The target was a DUF3892 domain-containing protein from unclassified Chloroflexota, possibly just one domain of it: MKKNKFDGVLEAVRVDQNDQLLLAKIYEKRGVVWSDHFLVNREDFIQRIKNGNVFVVGTRQYKLGSSFETSDSVQLSLNNEQAYIRLDQENSPSDNLKNLPRF

The starting binder was a nanobody, numbered here sequentially along its chain: EVQLVESGGGLVQAGGSLGLSCSASGLTVSRYLIGWYRQAPGKQREFVARILQNGVGVYADTVKGRFTISRDNAKNTVYLQMNSLKPEDTAVYYCSSLNVDDDDYWGQGTLVTVSS

Predicted structure:
């Protein structure tokens, strides 16, 4: 039986004046290794989740064998054909990015 | 003990419909990322659909518009409604709980055969 925890890690966000996500700083799994971090825009990030990739909030642990300290799974809210990024279980028409680091 | 049990598989003609169920015990389906995967003979298991904890469904491109995932919290059950079935949808369908804090759990699968 396949064991899959997550496909990507959301490390930090750039937000607009209403604290809505503009850019996501992420890592993604590439076969047996993880990418270095890179930036994706809002639409690209949402599309990755819509395509079935599981993202979690986390930070890269700097030590031998590099790993992640992870927390909340990234959810989507869908309202009037608009998707919102949430780190809680509410289905509201806005992002909720909690205390995720801003850059 | 966590248990996921799929049901509803069978033989159906192309263009037909079939509903799958995933009954859970030992976990609350609204607290987990519950998804459907499928594996055709000789192929890797592939993502089909997932229902997020807040009830939003997400789908593989190959099934969008044809499949609908839903959840009944009172029955602790996740459903996959499959419409406009194609022979390419033939596979063993697996229910899975994916959560960052716990081990992933998988059902034993239910076979769906779509004949032309």
């Amino acid at each position: 039986m396949k064991k899959n925890k997550f496909d990507g890690v959301l490390e930090a966000v750039r937000v607009d004046q209403n604290d809505q996500l503009l850019l996501a700083k992420i890592y993604e799994k590439r076969g047996v290794v993880w990418s270095d971090h890179f930036l994706v825009n809002r639409e690209d990030f949402i599309q990755r989740i819509k395509n079935g990739n599981v993202f979690v909030v986390g930070t890269r642990q700097y030590k031998l064998g590099s790993s992640f300290e992870t927390s909340d799974s990234v959810q989507l809210s869908l309202n009037n054909e608009q998707a919102y990024i949430r780190l809680d279980q509410e289905n509201s028409p806005s992002d909720n990015l909690k205390n995720l680091p801003r850059f | 003990e966590v248990q996921l049990v799929e049901s509803g598989g069978g033989l159906v003609q192309a263009g037909g419909s079939l509903g799958l169920s995933c009954s859970a015990s030992g976990l609350t389906v609204s607290r987990y990322l519950i998804g459907w995967y499928r594996q055709a003979p000789g192929k890797q298991r592939e993502f089909v659909a997932r229902i997020l904890q807040n009830g939003v469904g997400v789908y593989a491109d190959t099934v969008k518009g044809r499949f609908t995932i839903s959840r009944d919290n009172a029955k602790n059950t996740v459903y996959l409604q499959m419409n406009s079935l194609k022979p390419e949808d033939t596979a063993v369908y697996y229910c899975s709980s994916l959560n960052v804090d716990d081990d992933d759990y998988w059902g034993q699968g239910t076979l769906v055969t779509v004949s032309s």

The site took in the target's N-terminal loop, a helix around Ile49, and strands and loops further along the chain. Every structure, and every verdict on whether binding rose or fell, came from computation rather than measurement. Each step tested a mutation on the best design so far, the reference. At the outset that was the starting nanobody, which the model could not place on the target with confidence.

We began in CDR2 with N54G, where the binder's Asn54 had no established partner. Under N54G, predicted affinity for the target went down. The pose remained uncertain, so no contact explained the drop, although glycine does give up a hydrogen-bonding amide.

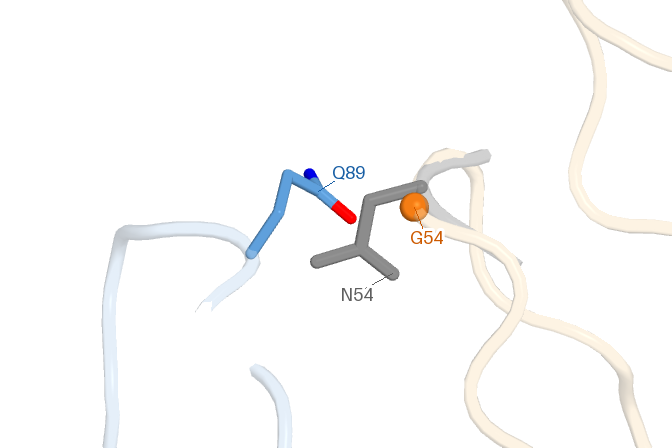
N54G near the target's Gln89, with the old binder laid onto the new pose, the old side chain in gray, the new in orange and target residues in blue. Each close-up shows one of several predicted models, with close polar atoms joined by dashes; some don't hold up in repeat predictions, and the text doesn't count them.

D104Y replaced a CDR3 aspartate whose contacts were likewise unknown. Per the model, binding moved downward relative to the reference. The tyrosine found no dependable placement, leaving open whether its bulk or the lost charge mattered.

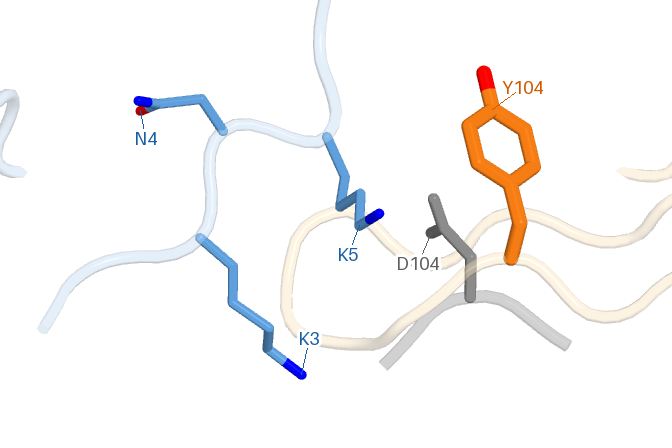
D104Y beside the target's Lys3, Asn4 and Lys5.

R50E reversed the charge of the binder's Arg50, a CDR2 residue with no assignable contacts. Bearing this substitution, the binder was predicted to bind less strongly. The complex stayed unresolved and offered no structural reason.

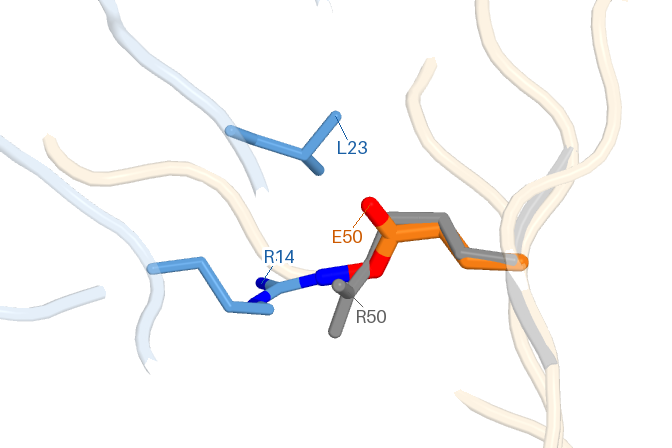
R50E with the target's Arg14 and Leu23, the old binder laid onto the new pose.

In CDR1, L33T changed a leucine with no known partner. The binder with L33T was expected to bind less avidly than the reference. No reliable pose emerged, but the smaller, more polar threonine may have offered too little hydrophobic surface.

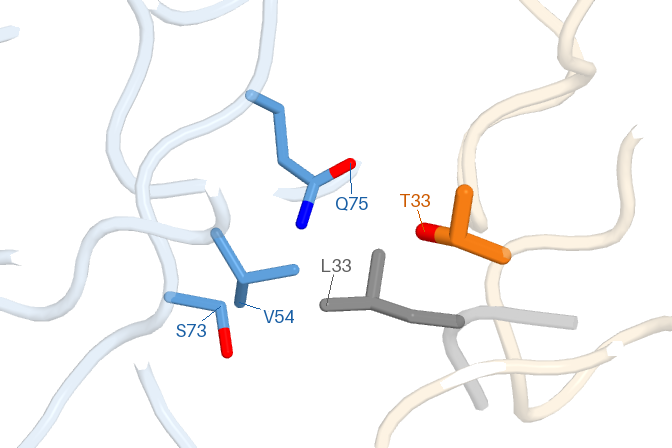
L33T beside the target's Val54, Ser73 and Gln75.

R50L returned to the unplaced Arg50, this time with a hydrophobic side chain. Our model suggested that it hindered recognition of the target. With the pose still in doubt, we could note only that both replacements had removed a positive charge and a hydrogen-bond donor.

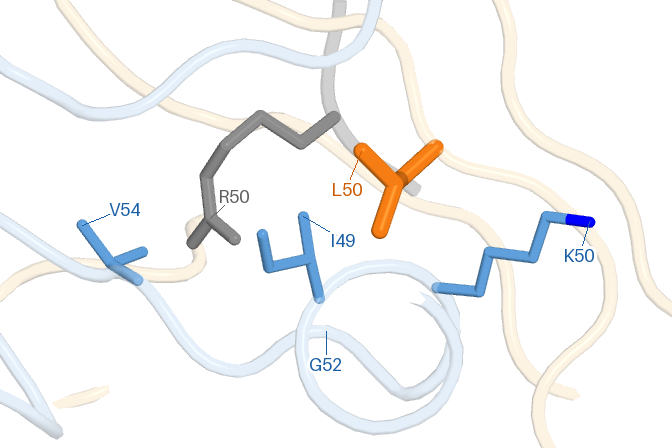
R50L with the target's Ile49, Lys50, Gly52 and Val54.

L52S changed another CDR2 residue without defined contacts, the binder's Leu52. Under this mutation, computed affinity fell. The binder remained unplaced, and a loss of nonpolar surface was only a possible explanation.

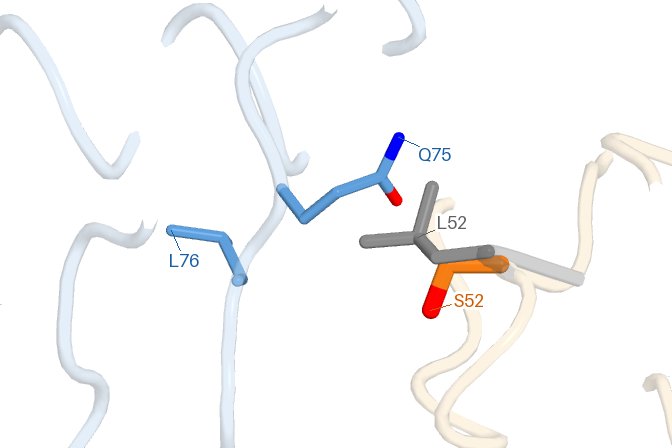
L52S beside the target's Gln75 and Leu76.

R50W put a large aromatic ring in place of Arg50, whose partners were still unknown. Modelled binding moved downward, again without a trustworthy pose. Acidic, aliphatic and aromatic replacements had all trailed arginine, hinting that its long, positively charged side chain was useful.

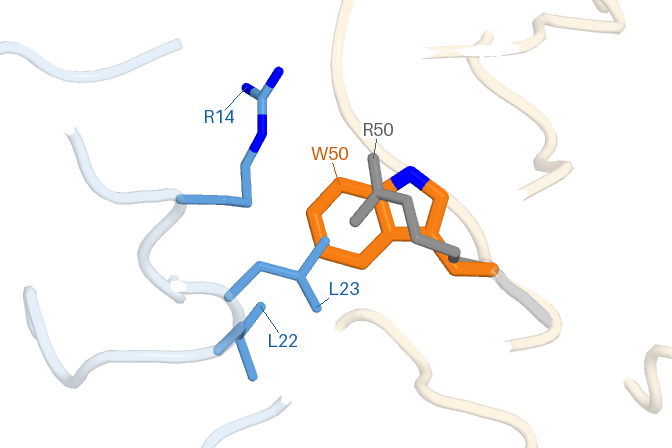
R50W with the target's Arg14, Leu22 and Leu23, the old binder laid onto the new pose.

D104T swapped the unplaced Asp104 for a small, neutral residue. Carrying it, the binder was predicted to hold the target less strongly. No contacts could be trusted, but since threonine and tyrosine both lacked the carboxylate, lost charge seemed a likelier cause than size.

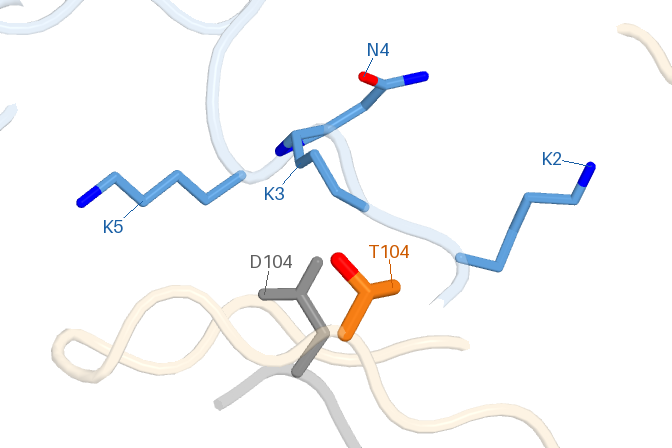
D104T beside the target's Lys2, Lys3, Asn4 and Lys5.

V58E introduced an acid at the binder's Val58, in CDR2, which had no identified neighbor on the target. This binder was expected to bind less avidly than the reference. Its position was too uncertain to say why.

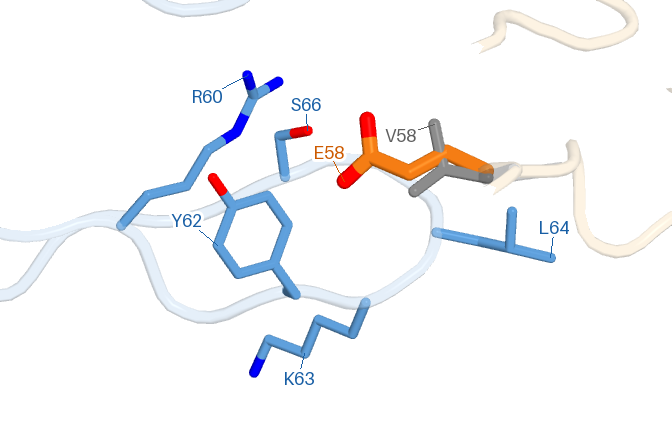
V58E with the target's Arg60, Tyr62, Lys63 and Leu64, the old binder laid onto the new pose.

Nearby, V56S replaced the binder's Val56, also without known contacts. The model suggested that this impaired recognition. Serine offered less hydrophobic surface, though no credible pose supported that explanation.

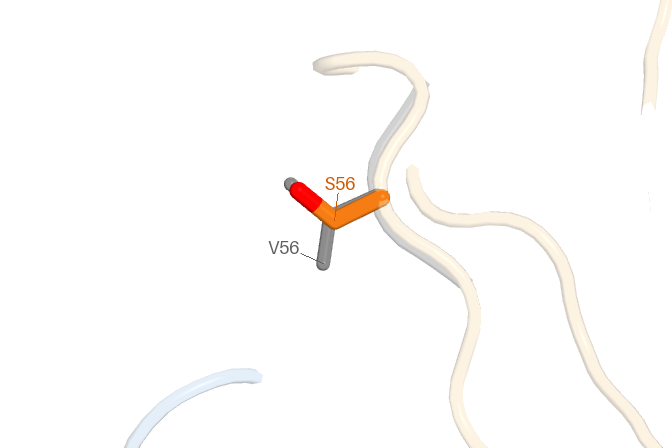
V56S, with the old binder laid onto the new pose and no target residue close enough to draw.

N54D turned the amide of the still unplaced Asn54 into a carboxylate. Under N54D, predicted affinity went down, and the pose stayed unsettled. Aspartate kept the shape of asparagine but, like glycine, lacked its side-chain hydrogen-bond donor, which may have mattered.

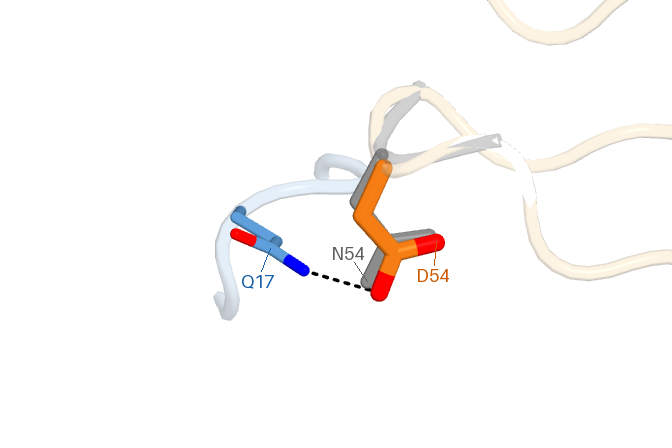
N54D near the target's Gln17, the old binder laid onto the new pose.

L52F gave an aromatic ring to the binder's Leu52, which so far had no defined contacts. Per the model, binding moved sharply upward, and this design became the reference. There was now a confident pose, with Phe52 resting against the target's Ile49, Gln75 and Leu76. The broad, flat ring probably covered this largely nonpolar patch well enough to anchor the nanobody.

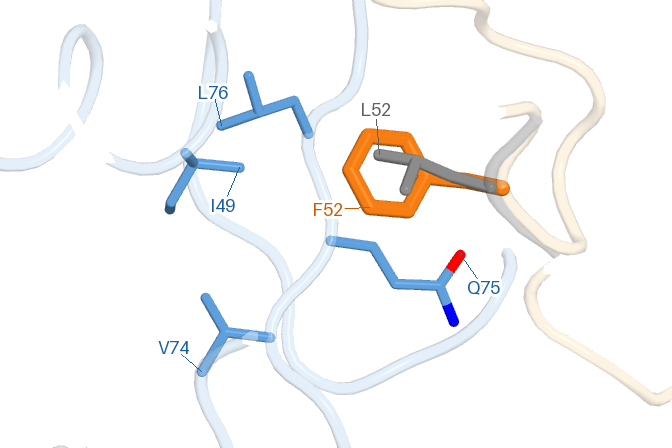
L52F with the target's Ile49, Val74, Gln75 and Leu76.

V56L enlarged the binder's Val56, which lay against the target's Ser77 and Leu78. Bearing this substitution, the binder was predicted to bind far less strongly. Leucine kept both contacts and also reached the target's Leu76, so contacts alone did not explain the loss. With serine also disfavored, valine's compact, branched shape may have been the better fit.

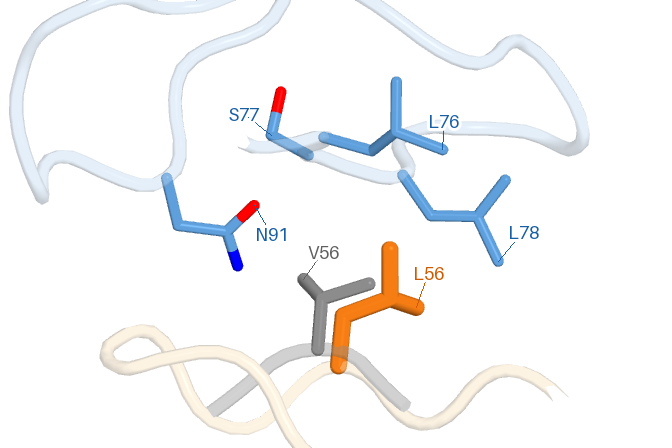
V56L with the target's Leu76, Ser77, Leu78 and Asn91.

F52W enlarged the ring that sat on the target's Ile49, Gln75 and Leu76. The binder with F52W was expected to bind much less avidly than the reference. The model could no longer place it reliably. Tryptophan was presumably too large for a spot that leucine and serine had underfilled.

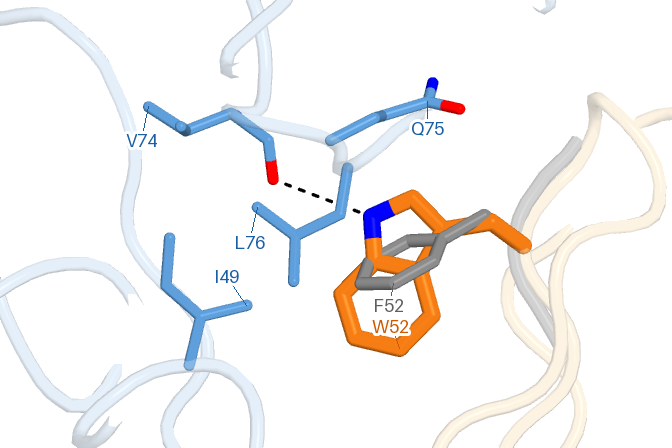
F52W with the target's Ile49, Val74, Gln75 and Leu76.

In CDR3, D102I replaced an aspartate whose backbone hydrogen-bonded to the target's Lys5. Our model suggested that it hindered recognition. Isoleucine only grazed Lys5, the hydrogen bond was gone, and the binder's Val100 left the target's Ser71 and Ser73. Since the bond had come from the backbone, the side chain likely acted indirectly, through loop shape or charge.

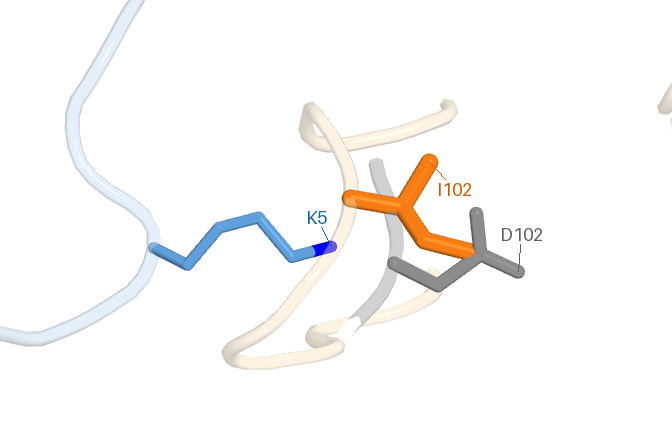
D102I beside the target's Lys5.

L33F revisited Leu33, which in the reference only brushed the target's Val54 and Ser73. Under L33F, predicted affinity went up, and the mutation joined L52F in the reference. Phe33 pressed against both residues and the target's Gln75. The binder's Asn54 gained packing and a hydrogen bond with Gln75, while its Gln53 stopped packing there and its Val100 left the target's Ser71 and Ser73. The ring probably filled a gap that leucine, and the still smaller threonine, could not.

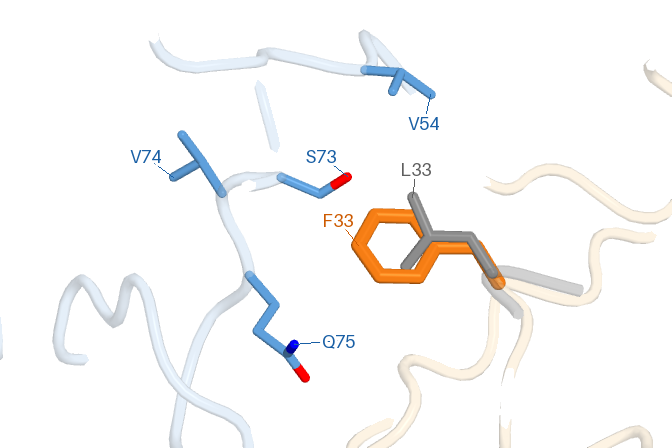
L33F with the target's Val54, Ser73, Val74 and Gln75.

L98F changed a CDR3 leucine that leaned on the target's Lys5 and Val54. Modelled binding moved upward, and this mutation too was carried into the reference. Phe98 gave up Lys5, kept Val54 and added the target's Asn4, Phe6 and Val56. It likely benefited from reaching further into a hydrophobic cluster with an aromatic partner.

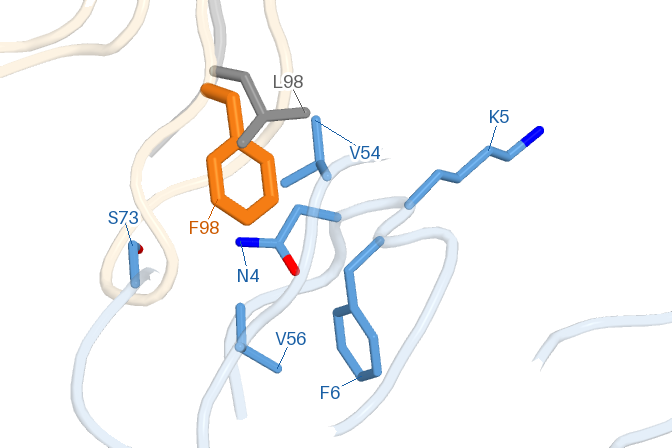
L98F with the target's Asn4, Lys5, Phe6, Val54, Val56 and Ser73.

F52L restored the original leucine where Phe52 touched the target's Ile49, Gln75 and Leu76. Bearing this reversion, the binder was predicted to bind less strongly, so phenylalanine stayed. Leucine reached only Gln75. The binder's Arg50 gained contact with the target's Val54, but its Asn54 lost packing and a hydrogen bond with Gln75, and its Val56 left Ser77. The pose survived, suggesting that Phe33 and Phe98 now shared the anchoring, while Phe52 still helped seat the rest of CDR2.

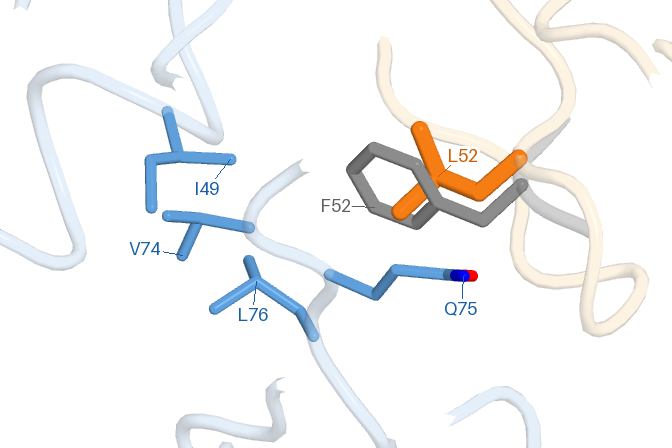
F52L with the target's Ile49, Val74, Gln75 and Leu76.

The best design was therefore L33F/L52F/L98F, with a confidently modelled interface and far stronger predicted binding than the start: EVQLVESGGGLVQAGGSLGLSCSASGLTVSRYFIGWYRQAPGKQREFVARIFQNGVGVYADTVKGRFTISRDNAKNTVYLQMNSLKPEDTAVYYCSSFNVDDDDYWGQGTLVTVSS

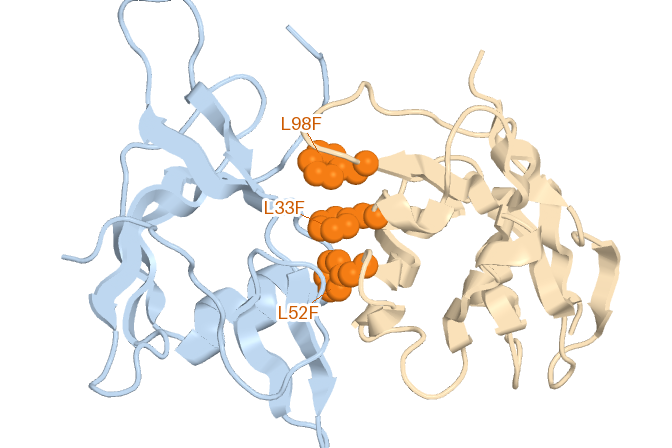
The whole final complex, with the target in pale blue, the binder in pale orange and the side chains that differ from the start as orange spheres.

So what did this target want? Above all, the predictions favored one phenylalanine from each CDR. Phe52 covered the target's Ile49, Gln75 and Leu76; Phe33 lay on its Val54, Ser73 and Gln75; and Phe98 met its Asn4, Phe6, Val54 and Val56. Smaller hydrophobic residues supported them, with the binder's Val56 on the target's Ser77 and Leu78, and its Val58 on Lys50.

Around those rings, the predictions favored keeping the polar residues. The binder's Arg50 hydrogen-bonded to the backbone of the target's Gly52, while its Gln53 and Asn54 bonded to Gln75, with Asn54 also reaching the backbone of Leu76 and Glu90. In CDR3, the backbones of Asn99 and Asp102 bonded to the target's Asn4, and Asp104 bonded to the backbone of Lys5.

The predictions argued against extra bulk at binder positions 52 and 56, where tryptophan and leucine respectively were very costly, and against isoleucine at 102. More tentatively, since these were tested without a reliable pose, they disfavored small polar residues at 33, 52 and 56, an acid at 58, and the replacements tried for Arg50, Asn54 and Asp104.